# Design review: a nanobody against a DUF1033 protein

The target was the DUF1033 domain-containing protein from Granulicatella balaenopterae.

Target sequence: MFQVKVMRGYSEPWWFFEDWQEDVINSQSYQGLATAKIAFNQLKEEYKVQFDHMKAKNNYCIAFWNDNDIEFCEECDDDVQIFTGILIVDQNNQLVIEKEVGEKSVKES

Starting nanobody (VHH) sequence: QVQLQESGGGLVQAGGSLRLSCAASERTFRLYAVGWFRQAPGREREFLAQIFWVGSRTYYAESVKDRTTISRDNAKNTVYLEMNNLNADDTGIYFCAARRGPGGDAPEDFDYWGQGTQVTVSS

A model of the two together, with the target as the first chain:
């Protein structure tokens, strides 16, 4: 079982602070990784149009933002940048990481 | 735009602790994520810890997380690094760095850097 999650908050999705799940605003479950990847890629393409900026940490952990999406942060006593993140996690809430194809030709020997 | 000044370096005995400060010139410093890095002679800068603008959020390099604490005092525009149980491998120049924008734990993700403070661990 895999979940595609959408996060919204003061930080990119790849930090996994102890309270990171408080930033999750949507989560969809999928029986297989292949189906989760399709759903993730559809969100990725939609968000690439919706947001001016993106940064990926891994294939399935991406932050999106617009410069004008800011909110007042009481703890900060000022306005902060808001990020929208998308990621795939497994049943243990561990990030799904996929190695790039092609790098293995050097390491196969 | 932001000027950073590290302090608290010097000679420390093995098994001891370091306590470093990173003071900033501007009150907007509270909006910055602040990281600590170190550079041993002949090595690349190594990420140690990062504290975010939400002060309860911290991130540590795996190699040091069991003995390292990063904290901030926004009233003083200062970020602190404490590291315990030092050994000779901890010798190097320690830098604080700040970023306001998105980033990670690599040096190129940080926009402003202090000049560094030397920490030397003797046996």

All structures and outcomes described here were predicted by a structural model and have not been verified by measurement.

## 1. D105H

When D105H was introduced into the starting nanobody, the first template, the predicted complex was weaker. Asp105 in CDR3 had formed a salt bridge with the target's Lys57, which a mostly neutral histidine would be unlikely to keep. The variant had no reliable modelled pose, so the lost charge could not be separated from a poor fit of the ring.

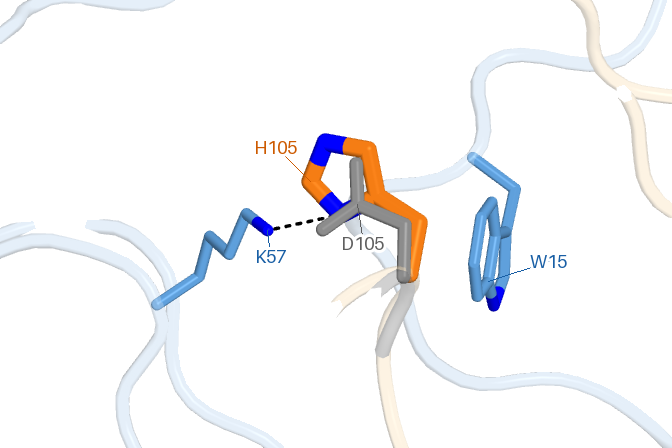
D105H near the target's Trp15 and Lys57, with the old side chain in gray, the new one in orange and target residues in blue. The close-ups each come from a single predicted structure, whose polar contacts are dashed; the text counts only contacts that most of the models share.

## 2. D105M

With D105M in place, the target was predicted to be engaged about as well as by the template. Methionine gave up the salt bridge to the target's Lys57 and lay against its Trp15 instead. The charge therefore seemed dispensable, perhaps because nonpolar contact made up for it. The template kept Asp105.

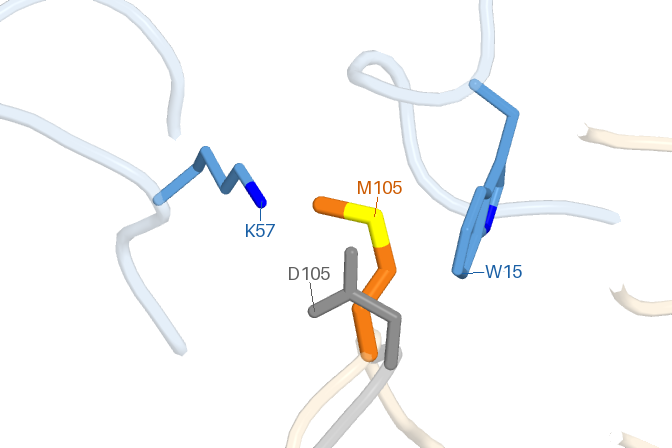
D105M beside the target's Trp15 and Lys57.

## 3. T58A

With T58A installed, the nanobody was modelled as a roughly equivalent binder. Threonine and alanine at this CDR2 position both only grazed the target's Phe17, suggesting that the side chain contributed little. The mutation was not carried forward.

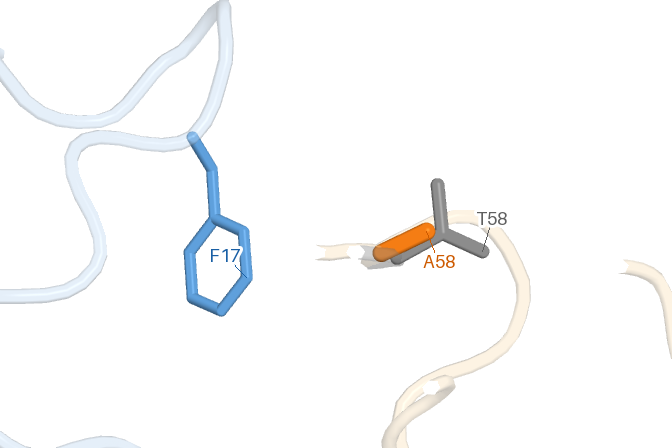
T58A and the target's Phe17.

## 4. F52L

With F52L in place, predicted binding fell. Phe52 in CDR2 had rested against the target's Trp15 and Phe17, whereas the leucine variant could not be placed with confidence. Leucine is hydrophobic too, but it probably lacked the broad, flat face that suited these two aromatic rings.

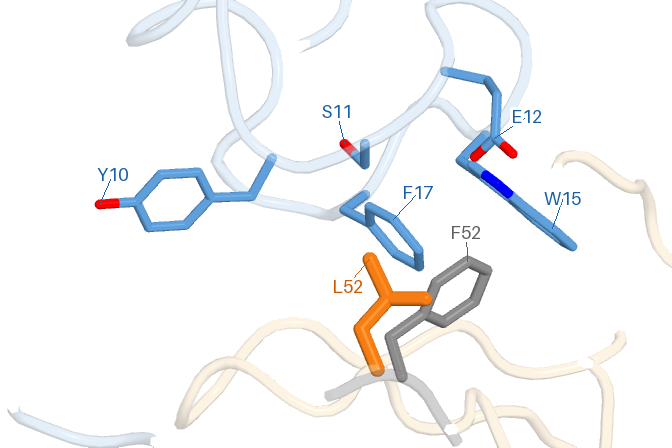
F52L among the target's Tyr10, Ser11, Glu12, Trp15 and Phe17.

## 5. R57S

When R57S was introduced, the modelled complex was weaker. Arg57 in CDR2 had formed salt bridges with the target's Asp19 and Asp23, hydrogen-bonded to its Ser11 and leaned on its Phe17. No dependable pose emerged with serine, which was presumably too short to reach these partners and had no charge to offer the aspartates.

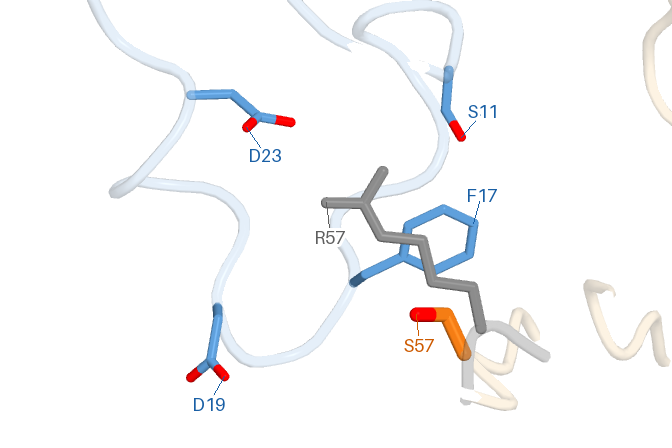
R57S with the target's Ser11, Phe17, Asp19 and Asp23.

## 6. R57I

With R57I in place, the target was engaged less well in the model than by the template. Isoleucine could in principle offer nonpolar surface to the target's Phe17, but it could not replace arginine's salt bridges or hydrogen bond. The pose was again uncertain, and hydrophobic bulk alone appeared insufficient here.

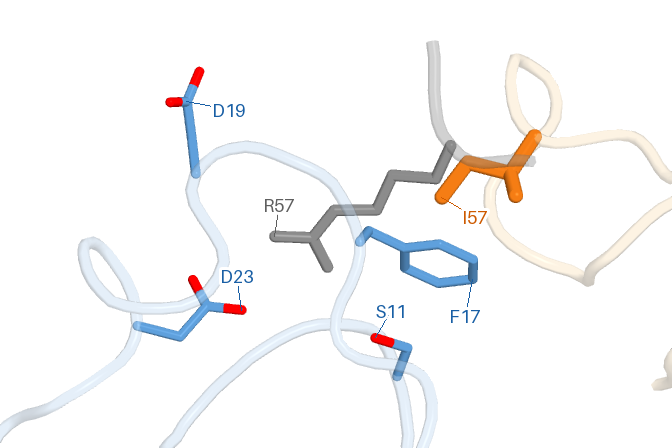
R57I near the target's Ser11, Phe17, Asp19 and Asp23.

## 7. W53R

With W53R installed, the nanobody was predicted to be a superior binder. Trp53 in CDR2 had packed against the target's Cys76 and Val80. Arg53 formed a salt bridge with the target's Asp78 and a hydrogen bond to the backbone of its Asp79.

This stretch of the target is strongly acidic, with Glu75 followed closely by three consecutive aspartates, so a flexible, positive side chain probably complemented it better than an indole ring. The variant became the template.

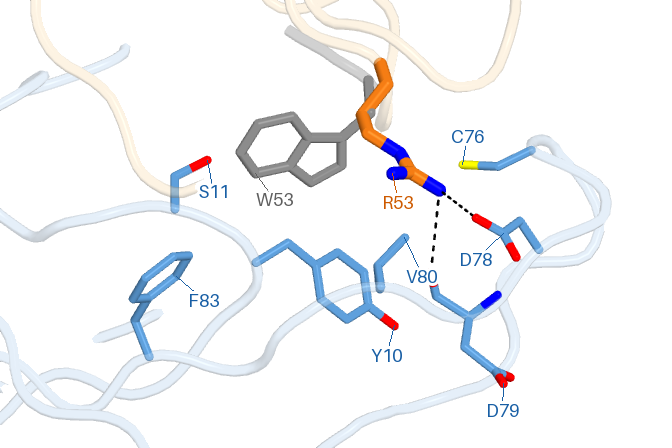
W53R with target residues including Cys76, Asp78, Asp79 and Val80.

## 8. R57M

With R57M in place, computed binding fell sharply. In the new template, the binder's Arg57 still paired with the target's Asp19 and Asp23 and lay against its Phe17. Methionine preserves much of arginine's length and flexibility, yet it gave no trustworthy pose. Together with serine and isoleucine, it pointed to the charged guanidinium tip as the feature that mattered.

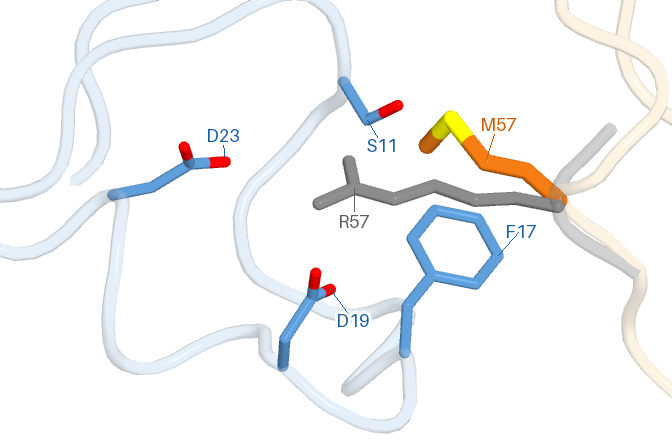
R57M alongside the target's Ser11, Phe17, Asp19 and Asp23.

## 9. Y59R

When Y59R was introduced, the complex was predicted to be weaker. Tyr59 in CDR2 had packed against the target's Trp15. Arg59 kept that contact, added a hydrogen bond to the Trp15 backbone and reached the target's Phe17. The binder's Gln50, Arg57 and Arg99 also gained contacts with the target's Trp15, Ser11 and Glu12, respectively.

However, the binder's Arg53 lost its bonds to the target's Asp78 and Asp79, and the binder's Gly55 lost its backbone hydrogen bond to the target's Glu75. These losses along the acidic stretch may have outweighed the gains.

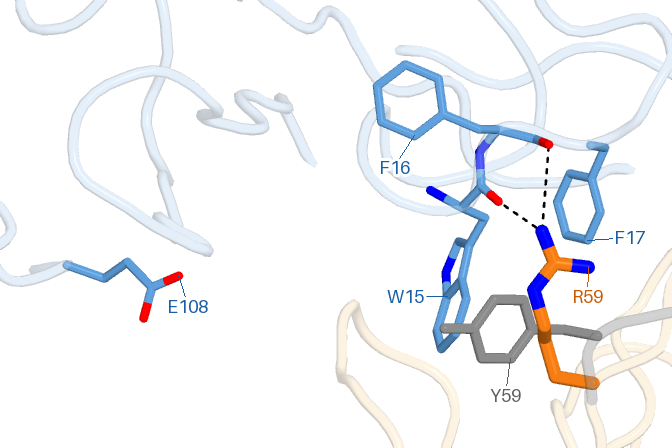
Y59R with the target's Trp15, Phe16, Phe17 and Glu108.

## 10. F52Y

With F52Y in place, predicted engagement of the target was far worse than with the template. Tyrosine adds only a hydroxyl to the ring that had contacted the target's Trp15 and Phe17, but the variant found no convincing pose. Read alongside F52L, this suggested a closely fitted site that favored an aromatic ring and could not accommodate a polar extension.

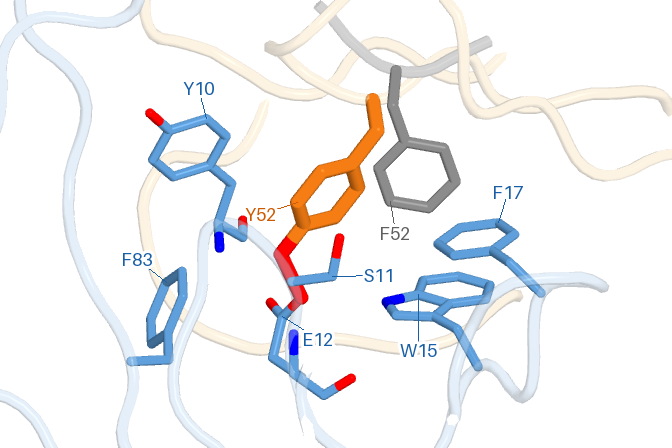
F52Y amid the target's Tyr10, Ser11, Glu12, Trp15, Phe17 and Phe83.

## 11. G104Y

With G104Y installed, the nanobody was modelled as a greatly inferior binder. Gly104 in CDR3 had only brushed the target's Trp15 and Lys55, and the variant could not be positioned reliably, so contacts did not explain the large drop. The loop may have needed glycine's backbone freedom or lacked room for a ring.

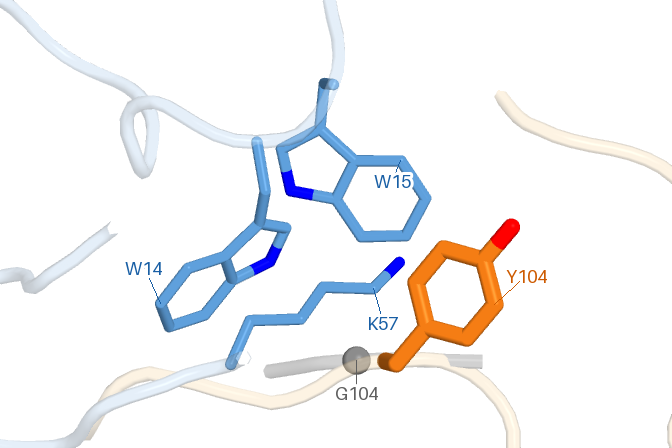
G104Y near the target's Trp14, Trp15 and Lys57.

## 12. F29K

With F29K in place, predicted binding rose greatly. Phe29 in CDR1 had made no lasting contact with the target, whereas Lys29 lay against the target's Cys76. Elsewhere in CDR1, Arg30 gained a hydrogen bond to the backbone of the target's Asp77, and Tyr32 gained packing and a hydrogen bond with the target's Glu12. The binder's Leu31 and Arg100 both lost contact with the target's Asp78.

Lys29 formed no salt bridge, so the benefit plausibly came from CDR1 settling differently on the target. The variant, which retained W53R, became the template.

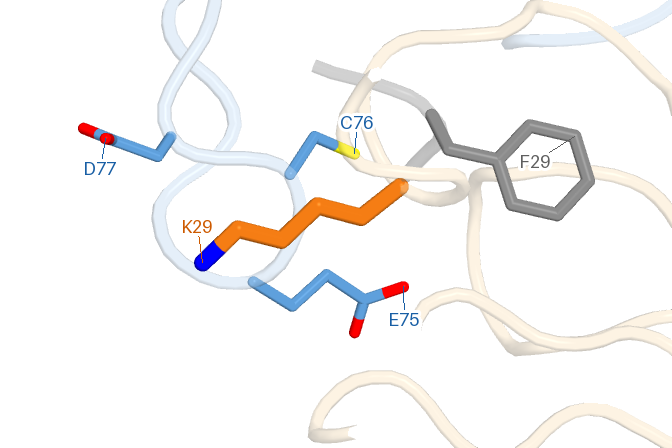
F29K by the target's Glu75, Cys76 and Asp77, with the old binder laid onto the new pose.

## 13. K29S

When K29S was introduced, the modelled complex was tighter. Ser29 kept the contact with the target's Cys76 and added a hydrogen bond to its backbone, although the binder's Arg53 stopped touching that cysteine. Positive charge thus appeared unnecessary at position 29, where a short hydroxyl-bearing side chain seemed to anchor the loop better. The template now carried Ser29 and Arg53.

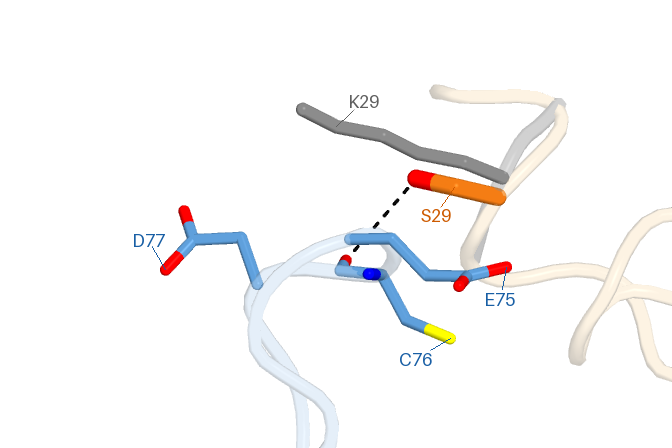
K29S next to the target's Glu75, Cys76 and Asp77.

## 14. V54E

With V54E in place, the target was predicted to be engaged far less well than by the template. Val54 in CDR2 had nestled against the target's Tyr10 and Val80. Glutamate retained only the Tyr10 contact and brought a negative charge close to the target's Glu75, while the binder's Asp105 lost contact with the target's Trp15. Charge repulsion, compounded by poorer packing, was the likely cause.

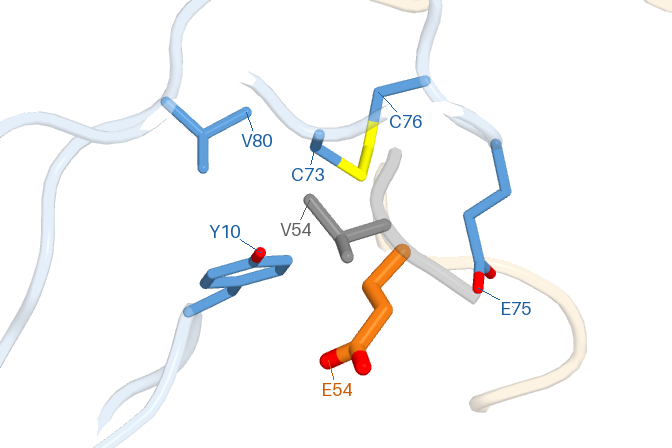
V54E among the target's Tyr10, Cys73, Glu75, Cys76 and Val80.

## 15. G55R

With G55R installed, the nanobody was computed to be an inferior binder. Arg55 in CDR2 kept glycine's backbone hydrogen bond to the target's Glu75 and added a salt bridge with its Asp19, and the binder's Arg53 regained the target's Cys76. Meanwhile, the binder's Gln50 came away from the target's Trp15, and Gly103 in CDR3 lost its backbone hydrogen bond to the target's Trp14. As with Y59R, a local gain seemed to carry a greater cost elsewhere.

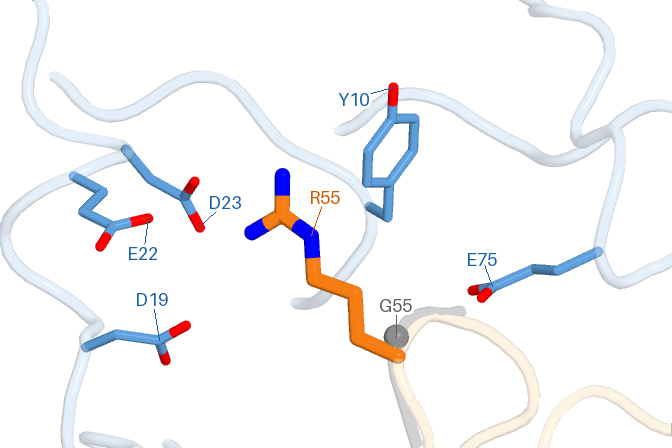
G55R with the target's Tyr10, Asp19, Glu22, Asp23 and Glu75.

## 16. P102I

With P102I in place, expected binding fell. Proline and isoleucine at this CDR3 position both packed against the target's Glu12, Trp65 and Phe83, so the contacts offered no explanation. Proline's rigid ring may have helped hold the loop in shape.

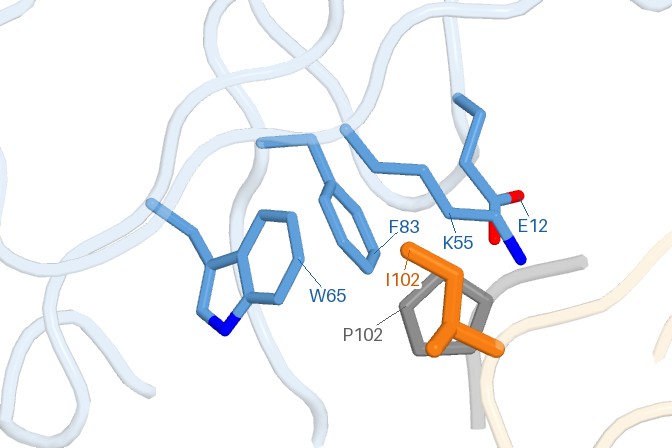
P102I near the target's Glu12, Lys55, Trp65 and Phe83.

## 17. S29I

When S29I was introduced, the predicted complex was weaker. Isoleucine lost serine's hydrogen bond and packing with the target's Cys76 and found no stable partner. In CDR1, Arg27 lost its salt bridge to the target's Asp77 and Tyr32 left the target's Glu12, while the binder's Leu31 and Arg100 returned to the target's Asp78.

This largely reversed the shift seen with F29K, suggesting that hydrophobic residues at position 29 favored a less productive arrangement of CDR1. Ser29 was retained.

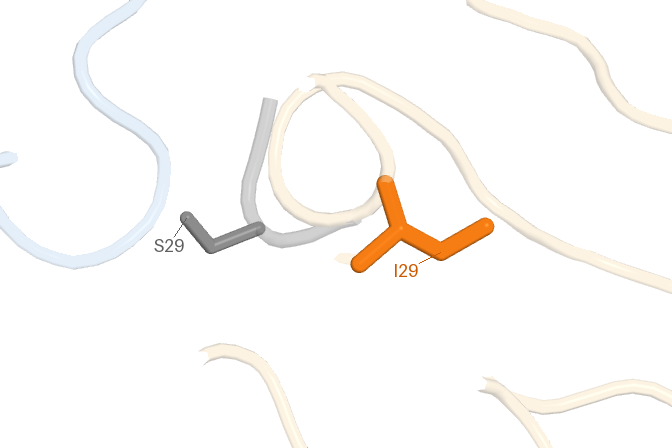
S29I with the old binder laid onto the new pose and no target residue close enough to be drawn.

## The final design

The best design was the variant from trial 13, which differed from the start by F29S and W53R. It was predicted to bind far better than the starting nanobody, and its interface was modelled with confidence.

Final sequence: QVQLQESGGGLVQAGGSLRLSCAASERTSRLYAVGWFRQAPGREREFLAQIFRVGSRTYYAESVKDRTTISRDNAKNTVYLEMNNLNADDTGIYFCAARRGPGGDAPEDFDYWGQGTQVTVSS

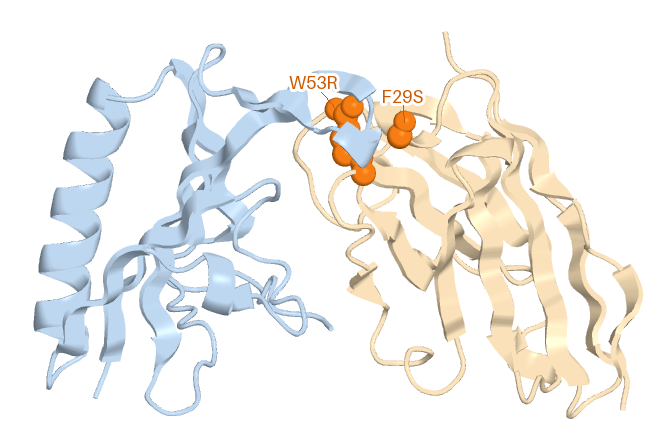
The whole final complex, with the target in pale blue, the binder in pale orange and the side chains changed by F29S and W53R as orange spheres.

## What this target wants from a binder

The predictions favored well-placed arginines against the target's acidic residues: the binder's Arg57 at Asp19 and Asp23, and its Arg53 at Asp78. The binder's Arg27 and Arg99 also paired with the target's Asp77 and Glu12, though neither was tested by mutation. At binder position 29, small, polar serine did best, bonding to the backbone of the target's Cys76 while Tyr32 of CDR1 engaged the target's Glu12.

Nonpolar contacts appeared to need a close fit. The model preferred the binder's Phe52 against the target's Trp15 and Phe17, Tyr59 against Trp15, Val54 against Tyr10 and Val80, and Pro102 against Trp65 and Phe83. Binder positions 58 and 105 tolerated alanine and methionine, respectively, without benefit.

On the binder, the predictions argued against uncharged residues at 57, negative charge at 54, hydrophobic residues at 29, histidine at 105, even conservative changes at 52, and bulky replacements for Gly55 or Gly104. Added positive charge was not enough in itself: at 55 and 59, it made new contacts but displaced others, and predicted binding fell.